Researcher: The target is a PDZ domain-containing protein from Strongylidae.

Target sequence: MPIYLTILGGPPWGMRLGNDQELRPIIARTLSNGRAAKEGVKPGDVLQSVNNIPVFTCKQAHALIQKSHGKLRLGIAK

Starting nanobody, numbered sequentially along the chain: EVQLQESGGGLVQAGGSLRLSCAASGSSISNYMAGWYRQAPGKQREVVAVISGDGRTRYVDSVKGRFTISRDNAKNTVYLQMNSLKPEDTAVYYCNVELSPTRGDDEWGKGTLVTVSS

Modeller: The structures here are computed, and every effect on binding is a prediction drawn from them, not a measurement.

Researcher: What does I51L+T57P do in CDR2?

Modeller: It is expected to reduce affinity sharply. Both original residues only graze the target near L23, yet the variant has no reliable bound position. Proline restricts the backbone and may distort the loop, though either change could be responsible.

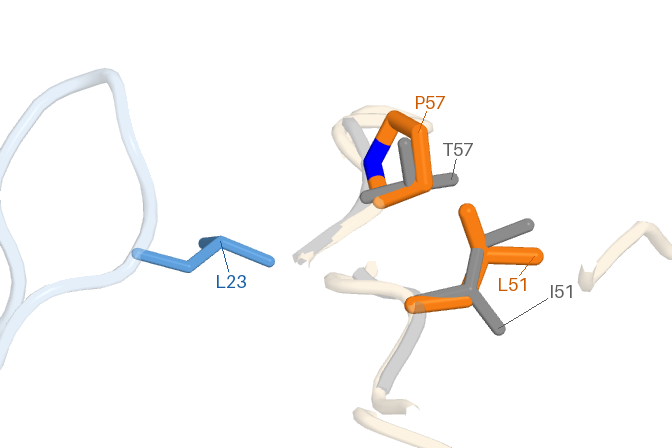
I51L+T57P overlaid on the earlier pose near target L23, with old side chains gray, new ones orange and target residues blue. Dashes in these pictures mark polar contacts in a single prediction; the text goes by what most predictions agree on, which may be fewer bonds.

Researcher: And R58Q, also in CDR2?

Modeller: That is predicted to be very damaging. Binder R58 lies against target L23, R24 and F56 and hydrogen-bonds to the F56 backbone. Glutamine yields no convincing complex, perhaps because it lacks arginine's reach and broad, flat tip.

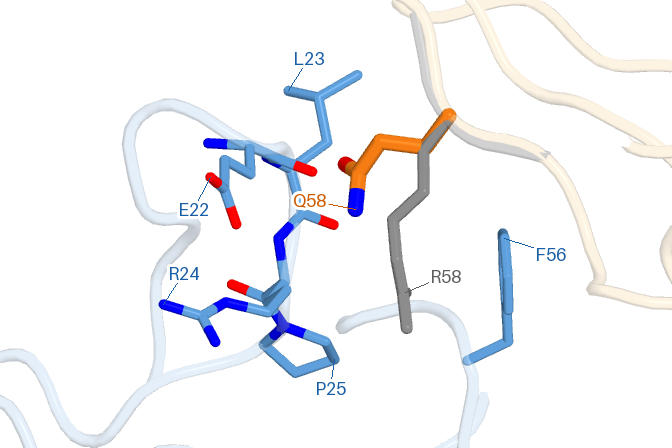
R58Q overlaid on the earlier pose, with target E22, L23, R24, P25 and F56.

Researcher: What about V50E+Y59S in the same loop?

Modeller: Expect a much weaker binder. Binder V50 rests on target F56, which Y59 only brushes, and the variant finds no settled placement. A charge against that aromatic ring is a plausible cause, but losing the tyrosine may matter too.

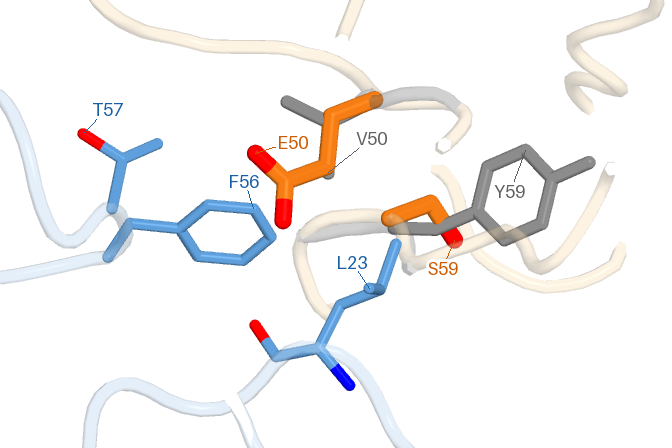
V50E+Y59S overlaid on the earlier pose, with target L23, F56 and T57.

Researcher: How about V50I+D105L, which reaches into CDR3?

Modeller: The pair is expected to enhance affinity greatly and becomes the working design. Isoleucine extends valine's contact with target F56 to L23 and T57, plausibly filling a hydrophobic gap. Binder D105 skimmed target K59, while L105 makes no lasting contact. Elsewhere, binder N96 gains a hydrogen bond to K59, and P101 settles against it. This step cannot divide the credit.

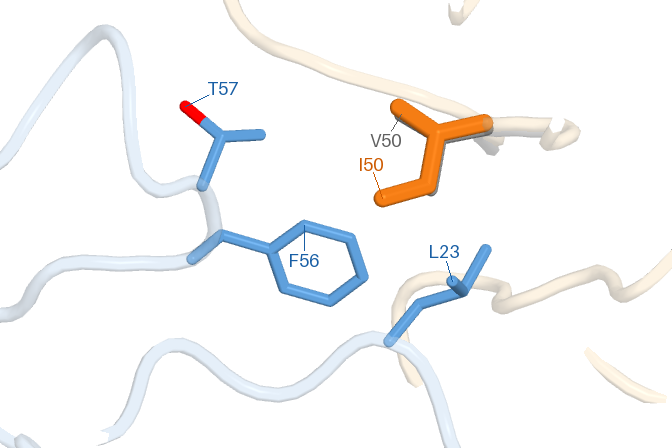
V50I with target L23, F56 and T57.

Researcher: From there, what of S52Q+P101K?

Modeller: It is expected to hurt badly, leaving no dependable pose. Binder S52 in CDR2 sits against target L23, and P101 in CDR3 against K59. Glutamine may crowd the first site, or lysine may be repelled at the second.

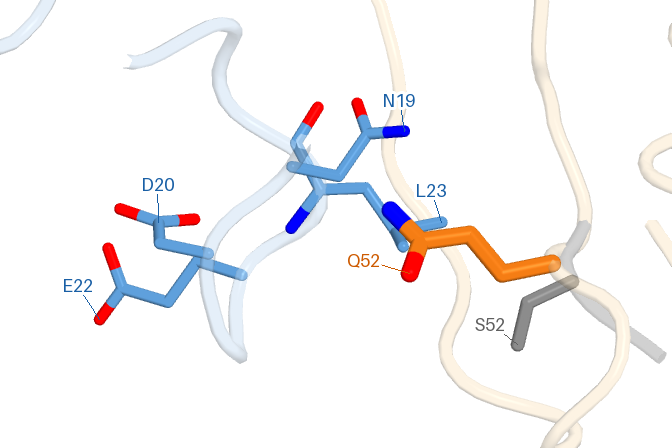
S52Q overlaid on the earlier pose, with target N19, D20, E22 and L23.

Researcher: And I50F+R58K?

Modeller: This is expected to be a far weaker binder, with no clear docking position. Both changes affect residues touching target L23 and F56. Phenylalanine adds bulk, while lysine keeps arginine's charge but loses its flat, hydrogen-bonding guanidinium group.

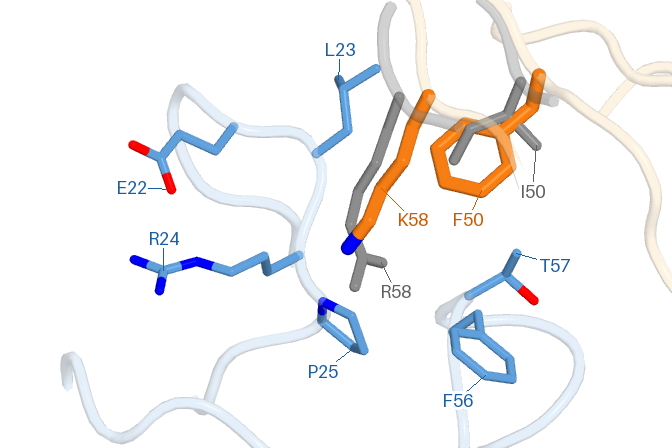
I50F+R58K with target E22, L23, R24, P25, F56 and T57.

Researcher: What happens with I50V+R56F?

Modeller: Predicted affinity falls steeply, and the placement becomes uncertain. Binder R56, in CDR2, hydrogen-bonds to the backbone of target D20 and leans on Q21 and L23. A phenylalanine side chain cannot make that bond. Valine at 50 allowed a pose in the starting design, so R56F is the likelier cause of losing it.

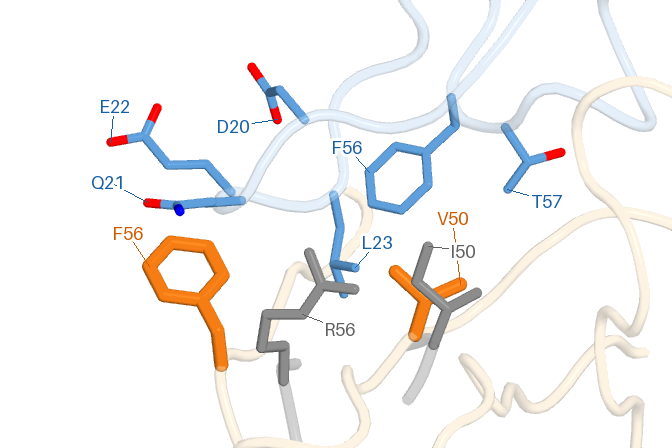
I50V+R56F with target D20, Q21, E22, L23, F56 and T57.

Researcher: Then R58E on its own?

Modeller: It is predicted to be severely damaging, with no trustworthy complex. Glutamate is shorter than arginine and cannot donate a hydrogen bond to the backbone of target F56. Any attraction to nearby target R24 apparently fails to compensate.

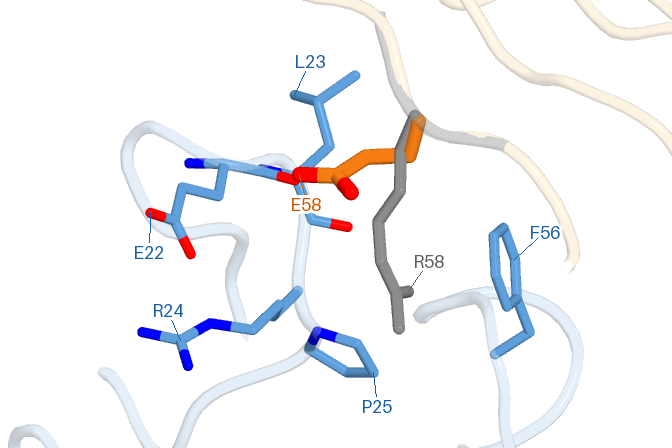
R58E overlaid on the earlier pose, with target E22, L23, R24, P25 and F56.

Researcher: How does I50L compare?

Modeller: It is expected to be a weaker binder. Of isoleucine's three target partners, L23, F56 and T57, leucine keeps only T57, and binder P101 loses its contact with K59. The isomers are the same size, so the branching position seems to matter.

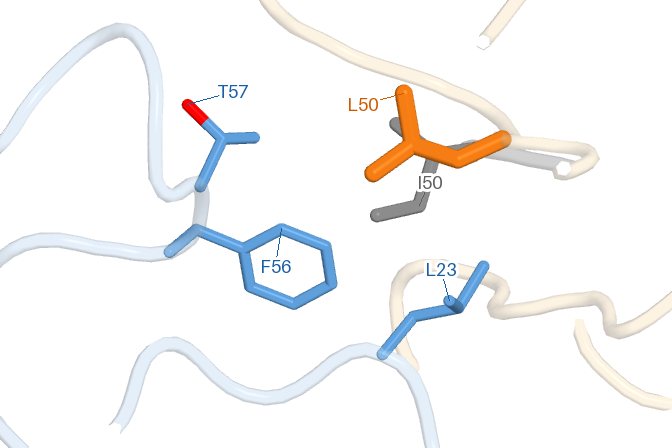
I50L with target L23, F56 and T57.

Researcher: What about S52F+T57G?

Modeller: Together they are expected to hurt considerably, and no firm pose emerges. A large ring replaces the serine against target L23, while glycine replaces a threonine that hardly reaches E22 and L23. Crowding or a looser CDR2 could explain it.

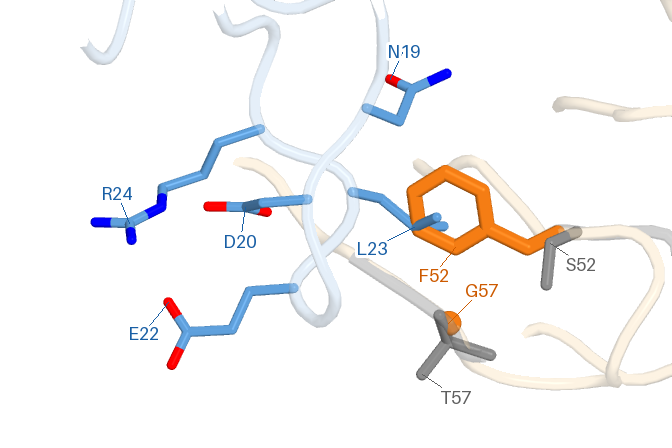
S52F+T57G overlaid on the earlier pose, with target N19, D20, E22, L23 and R24.

Researcher: And S52K+R58M?

Modeller: A large drop in affinity is predicted, with the binder's position unresolved. Methionine is long, but cannot reproduce arginine's hydrogen bond to target F56. Lysine also puts a long, charged chain where serine met target L23. Their effects cannot be separated.

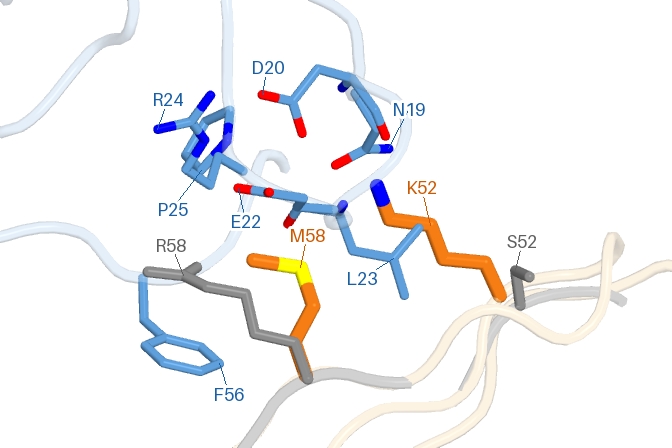
S52K+R58M overlaid on the earlier pose, with target N19, D20, E22, L23, R24, P25 and F56.

Researcher: What does S52G+T57E give?

Modeller: A much weaker binder is expected, without a credible docked structure. Glycine removes the side chain touching target L23, and glutamate brings negative charge near target E22. Crowding at 52 cannot explain this one, though lost contact or repulsion might.

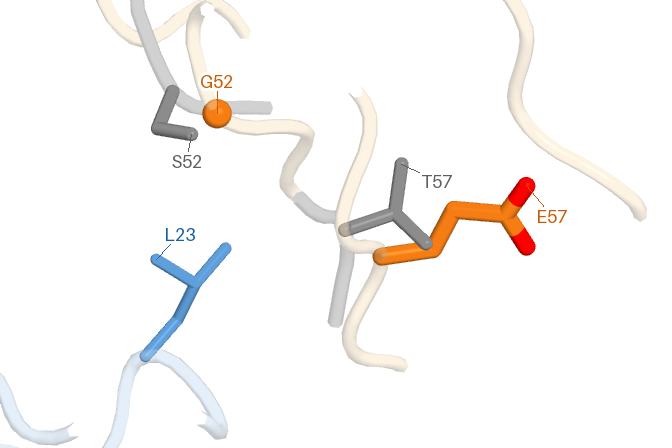
S52G+T57E with target L23.

Researcher: Next, S52D+T102H?

Modeller: This is expected to reduce affinity. Aspartate still meets target L23, but in CDR3 histidine does not maintain threonine's contact with target H62. Binder R56 also loses its bond to the D20 backbone, and P101 its contact with K59. Either change could unsettle those neighbours.

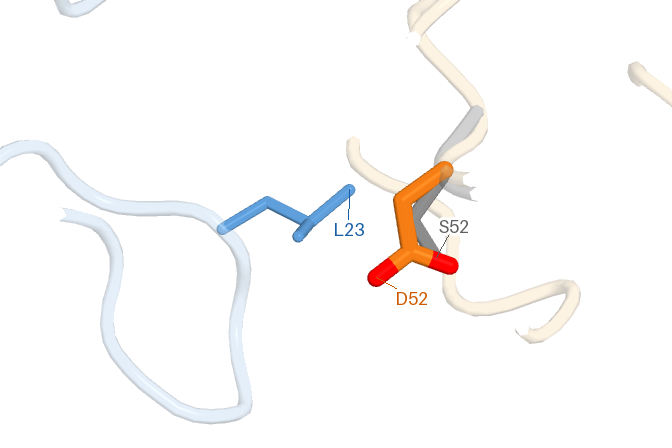
S52D with target L23.

Researcher: And I50V+Y59D?

Modeller: It is predicted to be damaging. Valine only skims target L23, F56 and T57, where isoleucine fits closely. Binder position 59 stays marginal to F56 with either residue. The thinner packing at 50 is the visible loss, though aspartate may contribute.

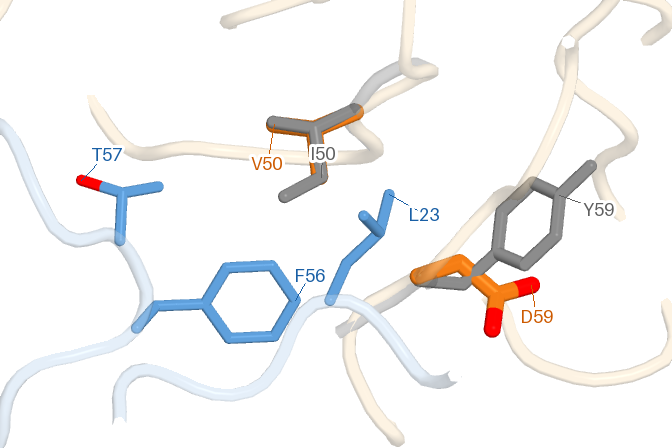
I50V+Y59D with target L23, F56 and T57.

Researcher: How does Y59M+T102R fare?

Modeller: It is predicted to be advantageous and becomes the working design. Methionine, like tyrosine, scarcely touches target F56. Binder R102 keeps the contact with target H62 and adds a hydrogen bond from its own backbone to Q66, despite approaching the like-charged target R16. That bond may help, but neither change is seen alone.

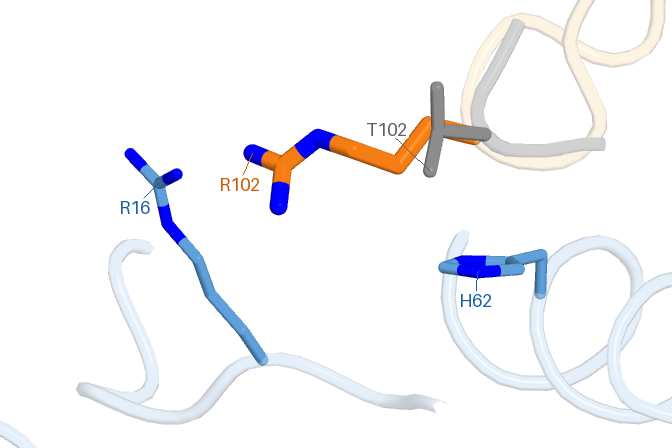
T102R with target R16 and H62.

Researcher: What about I50F by itself?

Modeller: It is expected to hurt a great deal. In this working design, I50 contacts target L23 and T57, and phenylalanine touches both plus F56. The contacts therefore don't explain the loss, although the ring may be too bulky to sit comfortably.

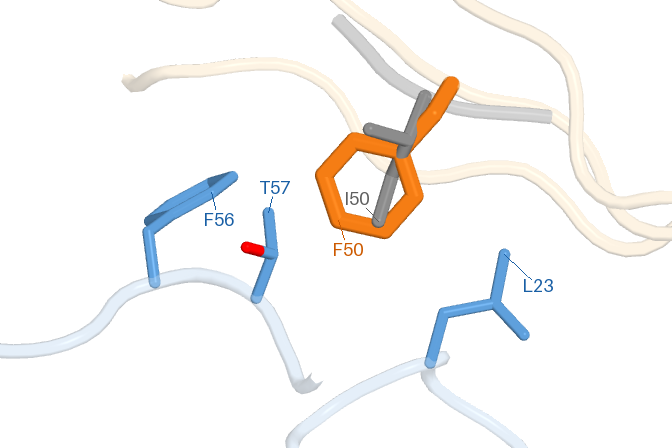
I50F with target L23, F56 and T57.

Researcher: And R58H?

Modeller: Histidine is expected to reduce affinity drastically, leaving no well-defined pose. It is flat and can donate a hydrogen bond, but is probably too short to span target L23, R24 and F56 as arginine does.

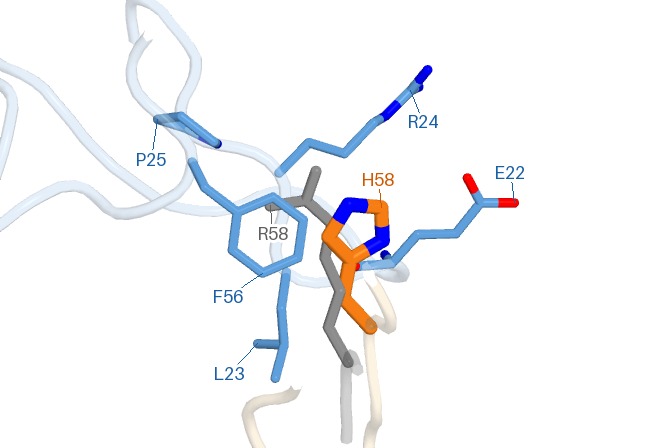
R58H overlaid on the earlier pose, with target E22, L23, R24, P25 and F56.

Researcher: What does P101F do?

Modeller: It is expected to make a stronger binder and is carried forward. Proline now only grazes target K59 and H62, whereas phenylalanine nestles against both, plus L17 and C58. The ring seems to fill a space between the target's strand and helix. Binder R102 also gains hydrogen bonds, one to the L17 backbone and one from its own backbone to H62.

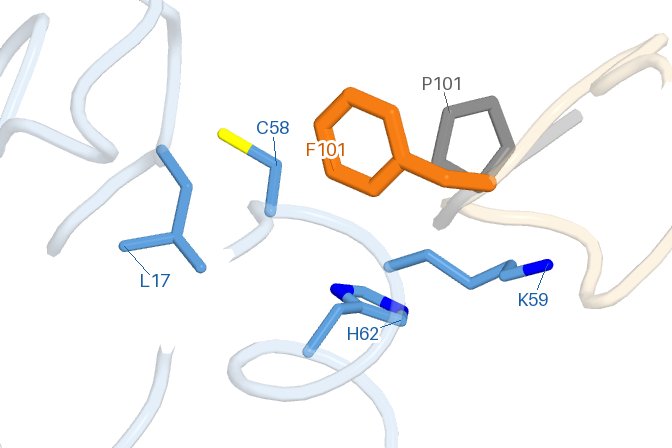
P101F with target L17, C58, K59 and H62.

Researcher: Which design comes out best overall?

Modeller: The one carrying V50I+Y59M+P101F+T102R+D105L. It is expected to be a far stronger binder than the start, and its interface is modelled with confidence.

Final sequence: EVQLQESGGGLVQAGGSLRLSCAASGSSISNYMAGWYRQAPGKQREVVAIISGDGRTRMVDSVKGRFTISRDNAKNTVYLQMNSLKPEDTAVYYCNVELSFRRGLDEWGKGTLVTVSS

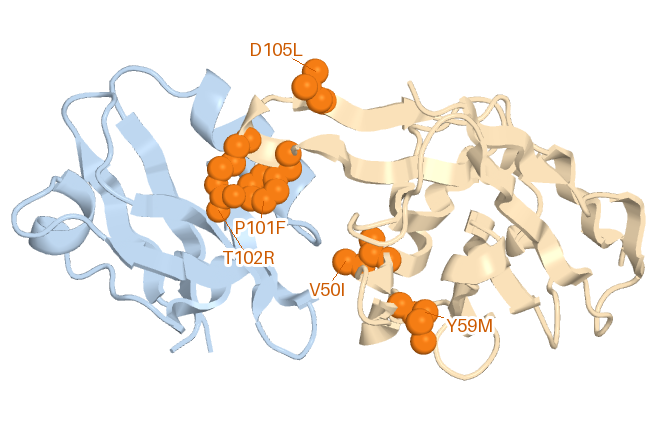
The whole final complex, with the target pale blue, the binder pale orange and side chains that differ from the start as orange spheres.

Researcher: So what does this target want from a binder?

Modeller: The predictions favor covering two patches. Around target L23 and F56, they favor isoleucine at binder 50 and arginine at 58, supported by M33 and framework V47 and V60. They also favor keeping small S52 against L23 and R56 bonded to the D20 backbone, though those positions change only in pairs.

At the target's helix, they favor an aromatic ring at binder 101, reaching L17, C58, K59 and H62, with R102 bonding alongside. Target K59 is held by hydrogen bonds from binder Y37 and N96, contact with E98 and a salt bridge with D106. Binder M59 and L105 come with predicted gains but have no clear interface role.

The predictions argue against replacing binder R58, and against leucine or phenylalanine at 50. With less certainty, they also disfavor valine or a charge at 50, and substitutions at binder 52 and 57.